# Substitutions in a minibinder against a CENP-V/GFA domain protein

## The target and its site

The target was a CENP-V/GFA domain-containing protein from Agaricales, possibly a single domain of it.

Target sequence: MSEPVTVKHTLDGSCHCGAVKFVAKDVDLTKIGRCNCTLCNMSGRIGVFVKEGDLTLIKSDGAPLPLHIDSASARNDNGFPPELTVYDARGPQHHFCNKCGIHVFNIADIKEFGGINISANLLCFDLKKVGKDVKDVSEPSKMTYMDGRSDTWAQRKGKPWAGGVW

Starting minibinder, 77 residues: GKSIFSKKEIKERFKQMMPVVFLYMKIKKLENVKEIEVEIYETNGKLYFEFDVTFEDGNLLFLQLVYDPKNGFKTPF

Backbone model:
């Protein structure tokens, strides 16, 4: 009778060294994918879609700080970890830990997604804590693939676009 | 409360958004729709419509259209 219910998860995440910590709420683990742009290829990341306002940075004093595009511009105040650094790829704001080098999430304004889109590094999340096996969640056949080289985010395939890895 | 959108308003916004999805497909020359799935949810005071479109040739389209009571409907153009 009712429509299928999409399972949502609250996920704890961090870079490898633990200097950058965050929480993502209401995450749909079926919304994963890879982009064929050179930055995503070089970083090797698998992205998972996180709604604007659903990503919370954990400050150095343990307090939550909801993260949105304006928060990237207010860095180095209110307890942001000094290790969280931004690479501006001419719009997309790629966030990484400058101590261990791990890319943690990307924030971009994408019209086809209603504005601010957050793509978190799937493998930075503690998937075991929510009963998920990394192998099953990150299986290539379960992902969708974006043509970021053509700046085409809404059109997708079930297999890599030209120039994409995997 | 938790929800600020009535079922009637959700239906009205859905009717408003469907022509935009079809216009987007027309502009992008995406033809021969096999299936359209939609997920509707509310978060952060906004109403979200996620459209997942499958085409006969195996291509896919994902659009997230958002209604914000303060600013109105934001199009993907």
């Amino acid at each position: 009778m009712s429509e299928p219910v999409t399972v949502k998860h609250t996920l704890d995440g961090s870079c490898h060294c633990g200097a950058v910590k965050f929480v993502a709420k209401d995450v749909d683990l079926t919304k994963i994918g890879r982009c064929n742009c050179t930055l995503c290829n070089m970083s090797g990341r698998i992205g998972v879609f996180v709604k604007e306002g659903d990503l919370t940075l954990i400050k150095s004093d343990g307090a939550p700080l909801p993260l949105h595009i304006d928060s990237a511009s207010a860095r180095n105040d209110n307890g942001f970890p000094p290790e969280l650094t931004v690479y501006d790829a001419r719009g997309p704001q790629h966030h990484f830990c400058n101590k261990c080098g791990i890319h943690v999430f990307n924030i971009a304004d994408i019209k086809e997604f209603g504005g601010i889109n957050i793509s978190a590094n799937l493998l930075c999340f503690d998937l075991k804590k929510v009963g998920k096996d990394v192998k099953d969640v990150s299986e290539p056949s379960k992902m969708t693939y974006m043509d970021g080289r053509s700046d085409t985010w809404a059109q997708r395939k079930g297999k890599p676009w030209a120039g994409g890895v995997w | 409360g938790k929800s600020i959108f009535s079922k009637k308003e959700i239906k009205e916004r859905f009717k408003q958004m469907m022509p935009v999805v079809f216009l987007y497909m027309k502009i992008k020359k995406l033809e021969n729709v096999k299936e359209i799935e939609v997920e509707i949810y509310e978060t952060n005071g906004k109403l979200y419509f996620e459209f997942d479109v499958t085409f006969e040739d195996g291509n896919l389209l994902f659009l997230q259209l958002v209604y914000d009571p303060k600013n109105g409907f934001k199009t993907p153009f």

The site included two stretches with exposed backbone, target E112–G114 and A154–K157, which paired with binder strand 3. Binder strands 1 and 2 faced a charged patch containing target K8, K31, K51 and E52. All structures were computed, and every reported effect on binding came from calculation rather than experiment. Each mutant was made from, and compared with, the best design so far.

## Strand 3 and the flanking loops

The first mutant was N59F/L63G, both in strand 3. Binder N59 had grazed target R156 and K157, while binder L63 had rested against target E112. Computed binding went down sharply, and no reliable pose emerged. Glycine may have loosened the strand, or phenylalanine may have suited its basic neighbours poorly, but the effects could not be separated.

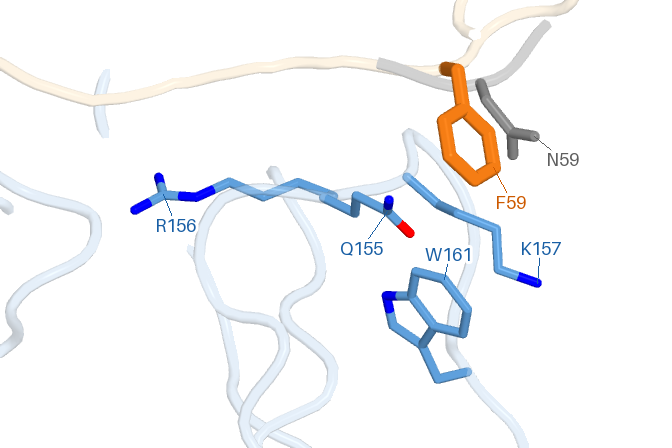
N59F near target Q155, R156, K157 and W161, with the old side chain gray, the new one orange and target residues blue. These views use one predicted model apiece and draw its polar contacts as dashes; a bond that most other predictions lack is treated as absent in the text.

N59D changed the same lightly engaged asparagine on its own. This mutant came out ahead in the prediction and was carried forward. The aspartate formed a salt bridge with target K157, probably because it supplied a complementary charge with almost no change in shape.

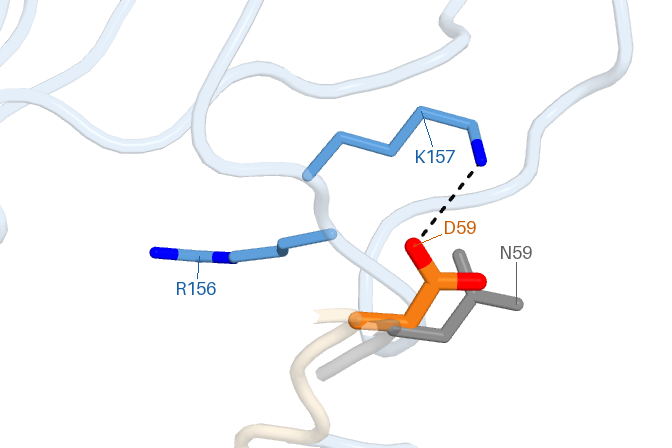
N59D beside target R156 and K157.

D59E/K74P lengthened that salt-bridging residue and replaced a binder loop lysine that had brushed target G114 and G115. It came out far behind in the prediction. The pose shifted, binder E59 only skimmed target Q155 and R156, and the bridge to K157 disappeared. Glutamate may have been too long, although the proline, which had no lasting target contact, could also have distorted its loop.

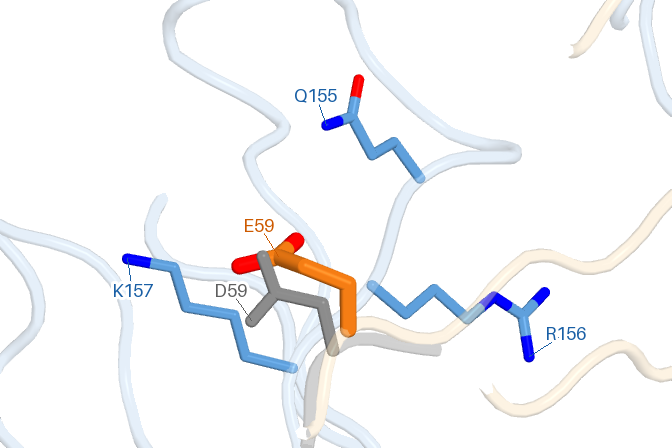
D59E beside target Q155, R156 and K157.

In E9I/N44I, binder E9 in helix 1 had made no consistent target contact, whereas loop residue N44 had touched target G53 and hydrogen-bonded to D54. Computed binding went up, and both substitutions were kept. In a shifted pose, binder I44 lay against target E52, which gained hydrogen bonds from binder T43, to its backbone, and Y48. Binder I9 stayed off the interface, making the loop change the likelier cause, though neither was tested alone.

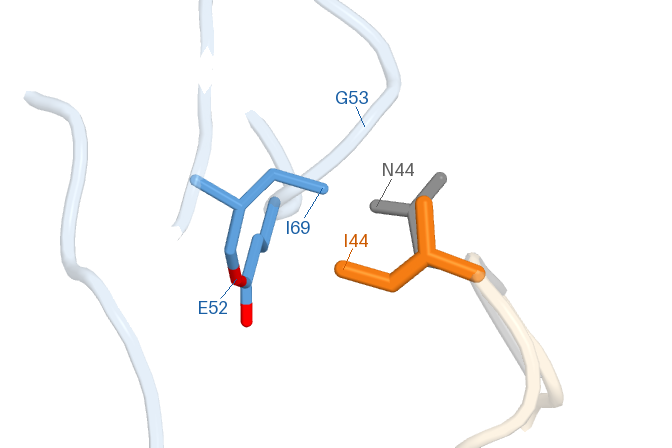
N44I near target E52, G53 and I69, with the old binder overlaid on the new pose.

## Strands 1 and 3

L60M altered a strand 3 leucine that had lain against target R156 and K157 and shared a backbone hydrogen bond with R156. The mutant came out behind in the prediction. Methionine preserved those contacts and reached target T144, but binder Q64 lost touch with target F113. The more flexible side chain may have cost more to hold in place.

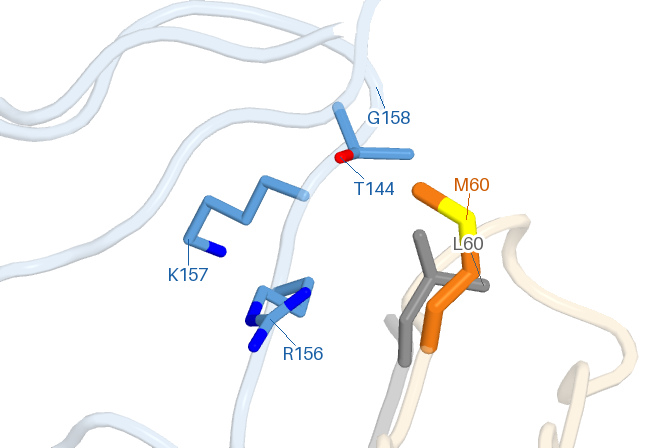
L60M among target T144, R156, K157 and G158.

L60W put a large aromatic ring in place of the same leucine beside target R156 and K157. Computed binding went down. Tryptophan added contacts with target T144 and G158, while binder E39 lost its salt bridges to target K8 and K51. Extra bulk here may have disturbed the fit elsewhere.

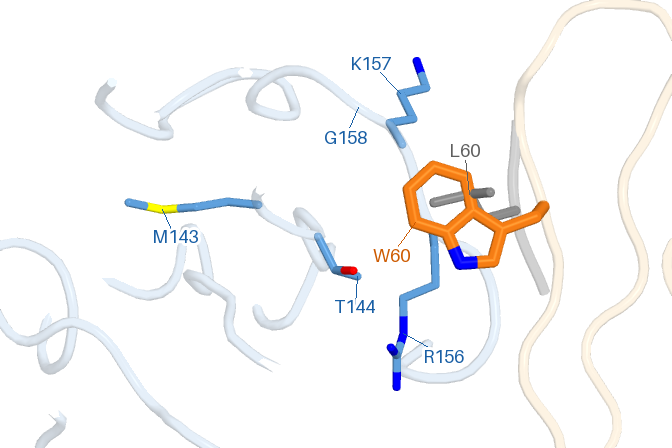
L60W among target M143, T144, R156, K157 and G158.

Y41L replaced a strand 1 tyrosine that had leaned on target K51. The prediction was essentially unchanged, and tyrosine stayed. Leucine also met K51, suggesting that either side chain could cover the lysine's hydrocarbon stem. Hydrogen bonds to target E52 were lost, perhaps offset by new packing elsewhere.

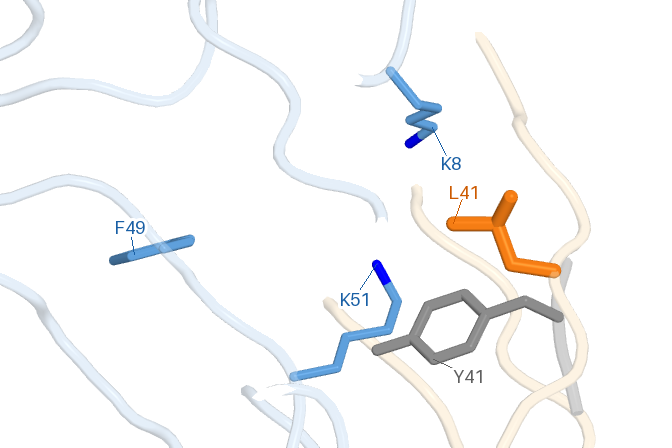
Y41L near target K8, F49 and K51.

Q64R changed a strand 3 glutamine that had touched target F113 and hydrogen-bonded to N117 and the backbones of G114 and G115. It came out ahead in the prediction and became the best design so far. Arginine gave up the G115 bond but retained the other partners, reached target F49 and added backbone pairing with E112. It formed no salt bridge, so the gain plausibly came from a long side chain that could lie along aromatic rings while still donating a hydrogen bond.

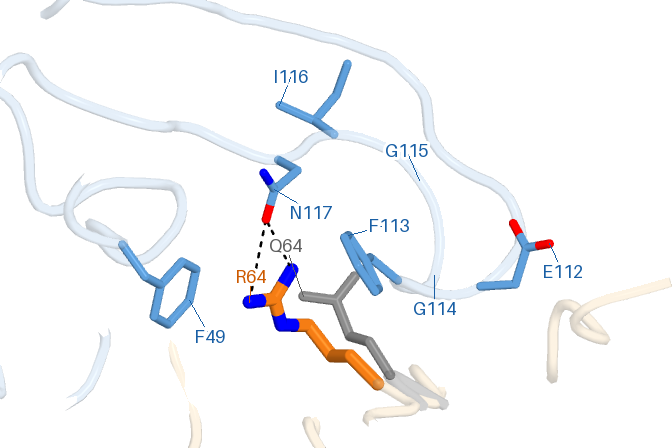
Q64R among target F49, E112–I116 and N117.

## Around the C-terminal loop and strand 1

Y67F removed the hydroxyl from a strand 3 residue with no persistent target contact. Computed binding held about level, and the substitution was not kept. Phenylalanine also stayed clear of the target, consistent with the hydroxyl having no role at the interface.

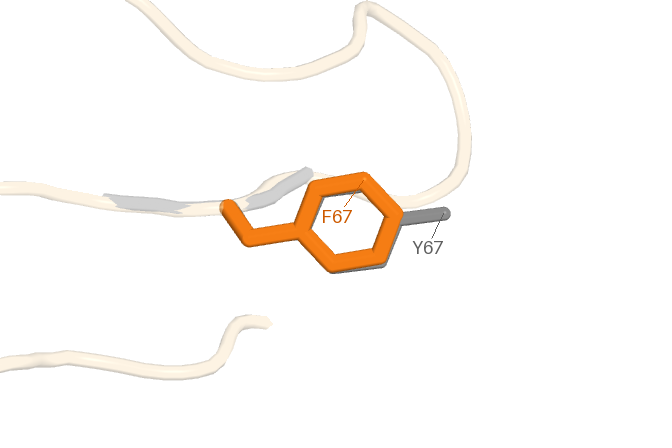
Y67F, with no target residue close enough to draw.

P76D replaced a binder loop proline that had lightly touched target K111 and E112. This mutant came out behind in the prediction. Aspartate only grazed K111 and made no salt bridge. Lost loop rigidity, or a negative charge near target E112, could have been responsible.

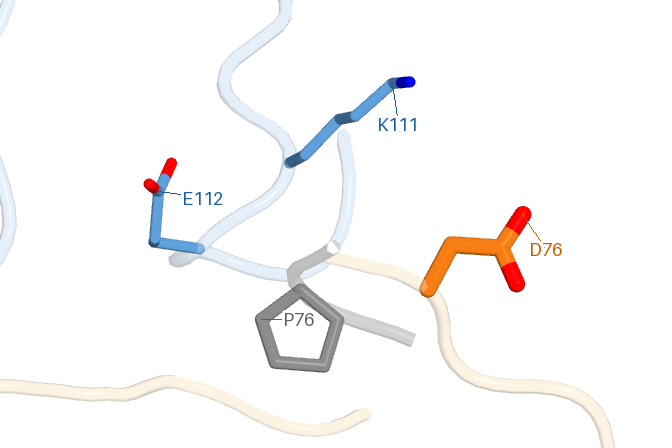
P76D beside target K111 and E112.

E35K reversed the charge of a strand 1 residue that had not engaged the target. The prediction hardly moved, so glutamate remained. Lysine found no partner either, which probably explained the indifference to charge.

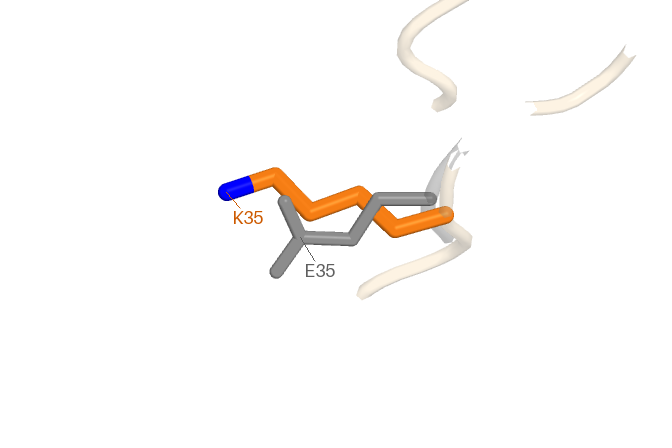
E35K, with no target residue within drawing range.

## The paired backbones and the charged patch

F62L/R64P changed two strand 3 residues. Binder F62 had nestled against target F113 and R156 and paired with the A154 backbone. Binder R64 had contacted target F49, F113 and N117 and paired with the E112 and G114 backbones. Computed binding went down steeply, leaving no trustworthy pose. Proline lacks an amide hydrogen and probably disrupted the pairing, though losing the aromatic ring may also have mattered.

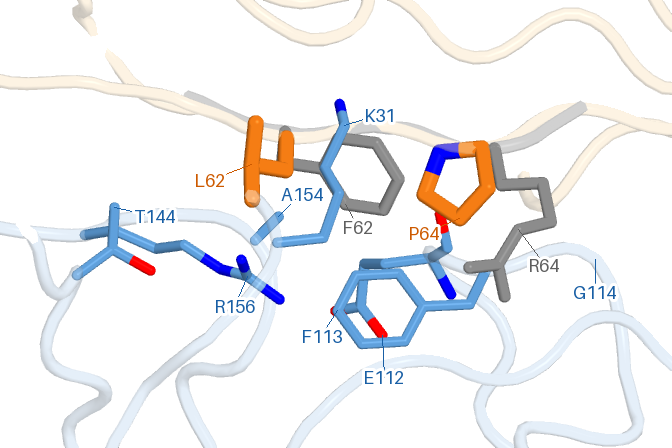
F62L/R64P, overlaid on the earlier design's pose, near target K31, E112–G114, T144, A154 and R156.

I44H/R64N replaced the binder loop isoleucine on target E52 and the arginine spanning target F49, F113 and N117. The mutant came out far behind in the prediction. Histidine hydrogen-bonded to target E52 and H68, but the salt bridges from binder K46 to target E52 and binder D59 to target K157 vanished. Asparagine kept the backbone pairing yet no longer reached target F49 or N117. Its shorter reach may have contributed, but neither substitution was isolated.

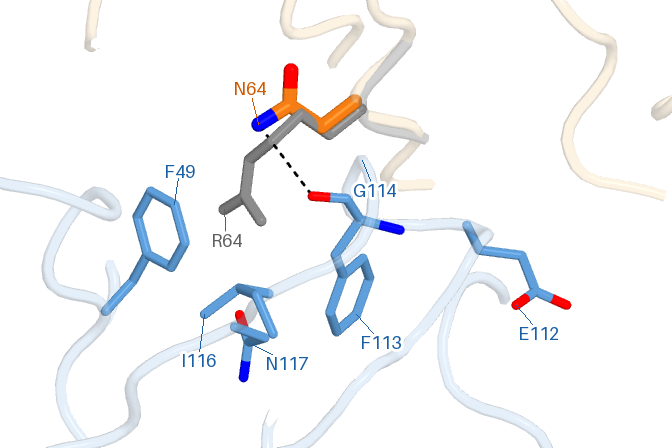
R64N among target F49, E112, F113, G114, I116 and N117.

In E39Y/L60M, binder E39 in strand 1 had formed a salt bridge with target K8 while sitting near the like-charged D28, and binder L60 had rested on target R156. Computed binding stayed about the same, and the pair was not adopted. Tyrosine lay against target P4, T6 and K31, and methionine again reached T144. Since L60M alone had lowered computed binding, tyrosine may have compensated through packing and relief of repulsion, although the background now also included Q64R.

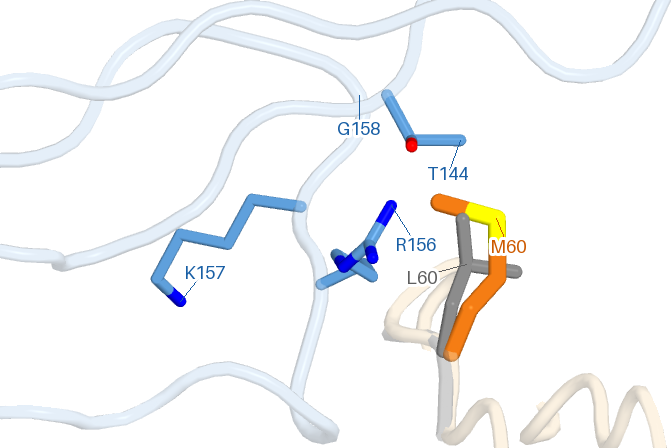
L60M near target T144, R156, K157 and G158.

R64F/P76F placed phenylalanines where the binder's arginine had met target F49, F113 and N117 and its proline had brushed target K111 and E112. Computed binding went down by a wide margin, and no dependable pose was found. Phenylalanine could not supply arginine's side-chain hydrogen bond, and the loop lost its proline, but without contacts to examine the cause remained uncertain.

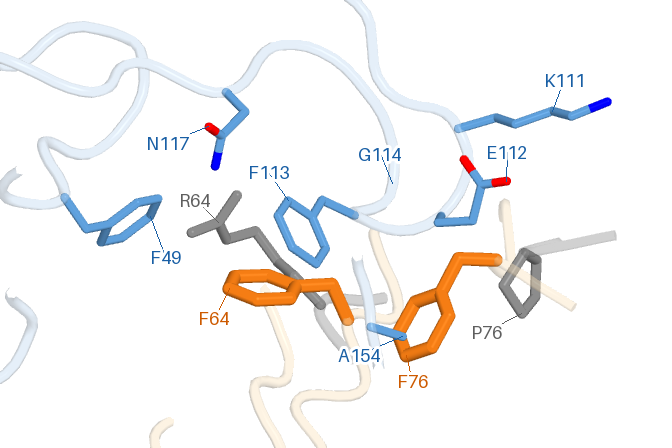
R64F/P76F near target F49, K111–G114, N117 and A154.

## The whole interface

The best design overall carried E9I, N44I, N59D and Q64R. It came out far ahead of the start in the prediction, with a confidently modelled interface.

Final sequence: GKSIFSKKIIKERFKQMMPVVFLYMKIKKLENVKEIEVEIYETIGKLYFEFDVTFEDGDLLFLRLVYDPKNGFKTPF

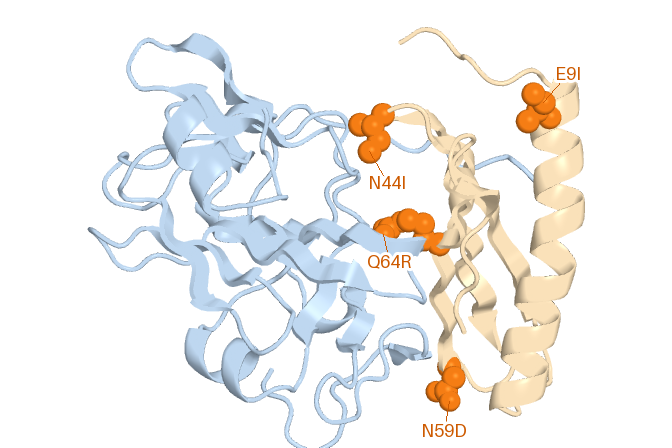
The final complex, with the target pale blue, the binder pale orange and side chains that differ from the start as orange spheres.

The predictions favored an intact strand 3, with binder positions 60, 62 and 64 pairing with the backbone of target R156, A154 and E112/G114, respectively. They favored a short acid at 59 for target K157, leucine at 60, and a long hydrogen-bond donor, arginine, at 64 for target F49, F113 and N117. Binder F62 lay against target F113 and R156, though it was never varied alone.

At the charged patch, the favored arrangement surrounded target E52 with binder T43, I44, K46 and Y48, and paired binder E39 and D52 with target K8 and K31. Binder position 41 accepted tyrosine or leucine, while the substitutions at 35 and 67 made little difference.

The predictions argued against methionine or tryptophan alone at binder position 60, despite their added contacts, and against aspartate in place of proline at 76. With less certainty, because the evidence came from double mutants, they also disfavored glycine or proline within strand 3, phenylalanine or glutamate at 59, and asparagine or phenylalanine at 64.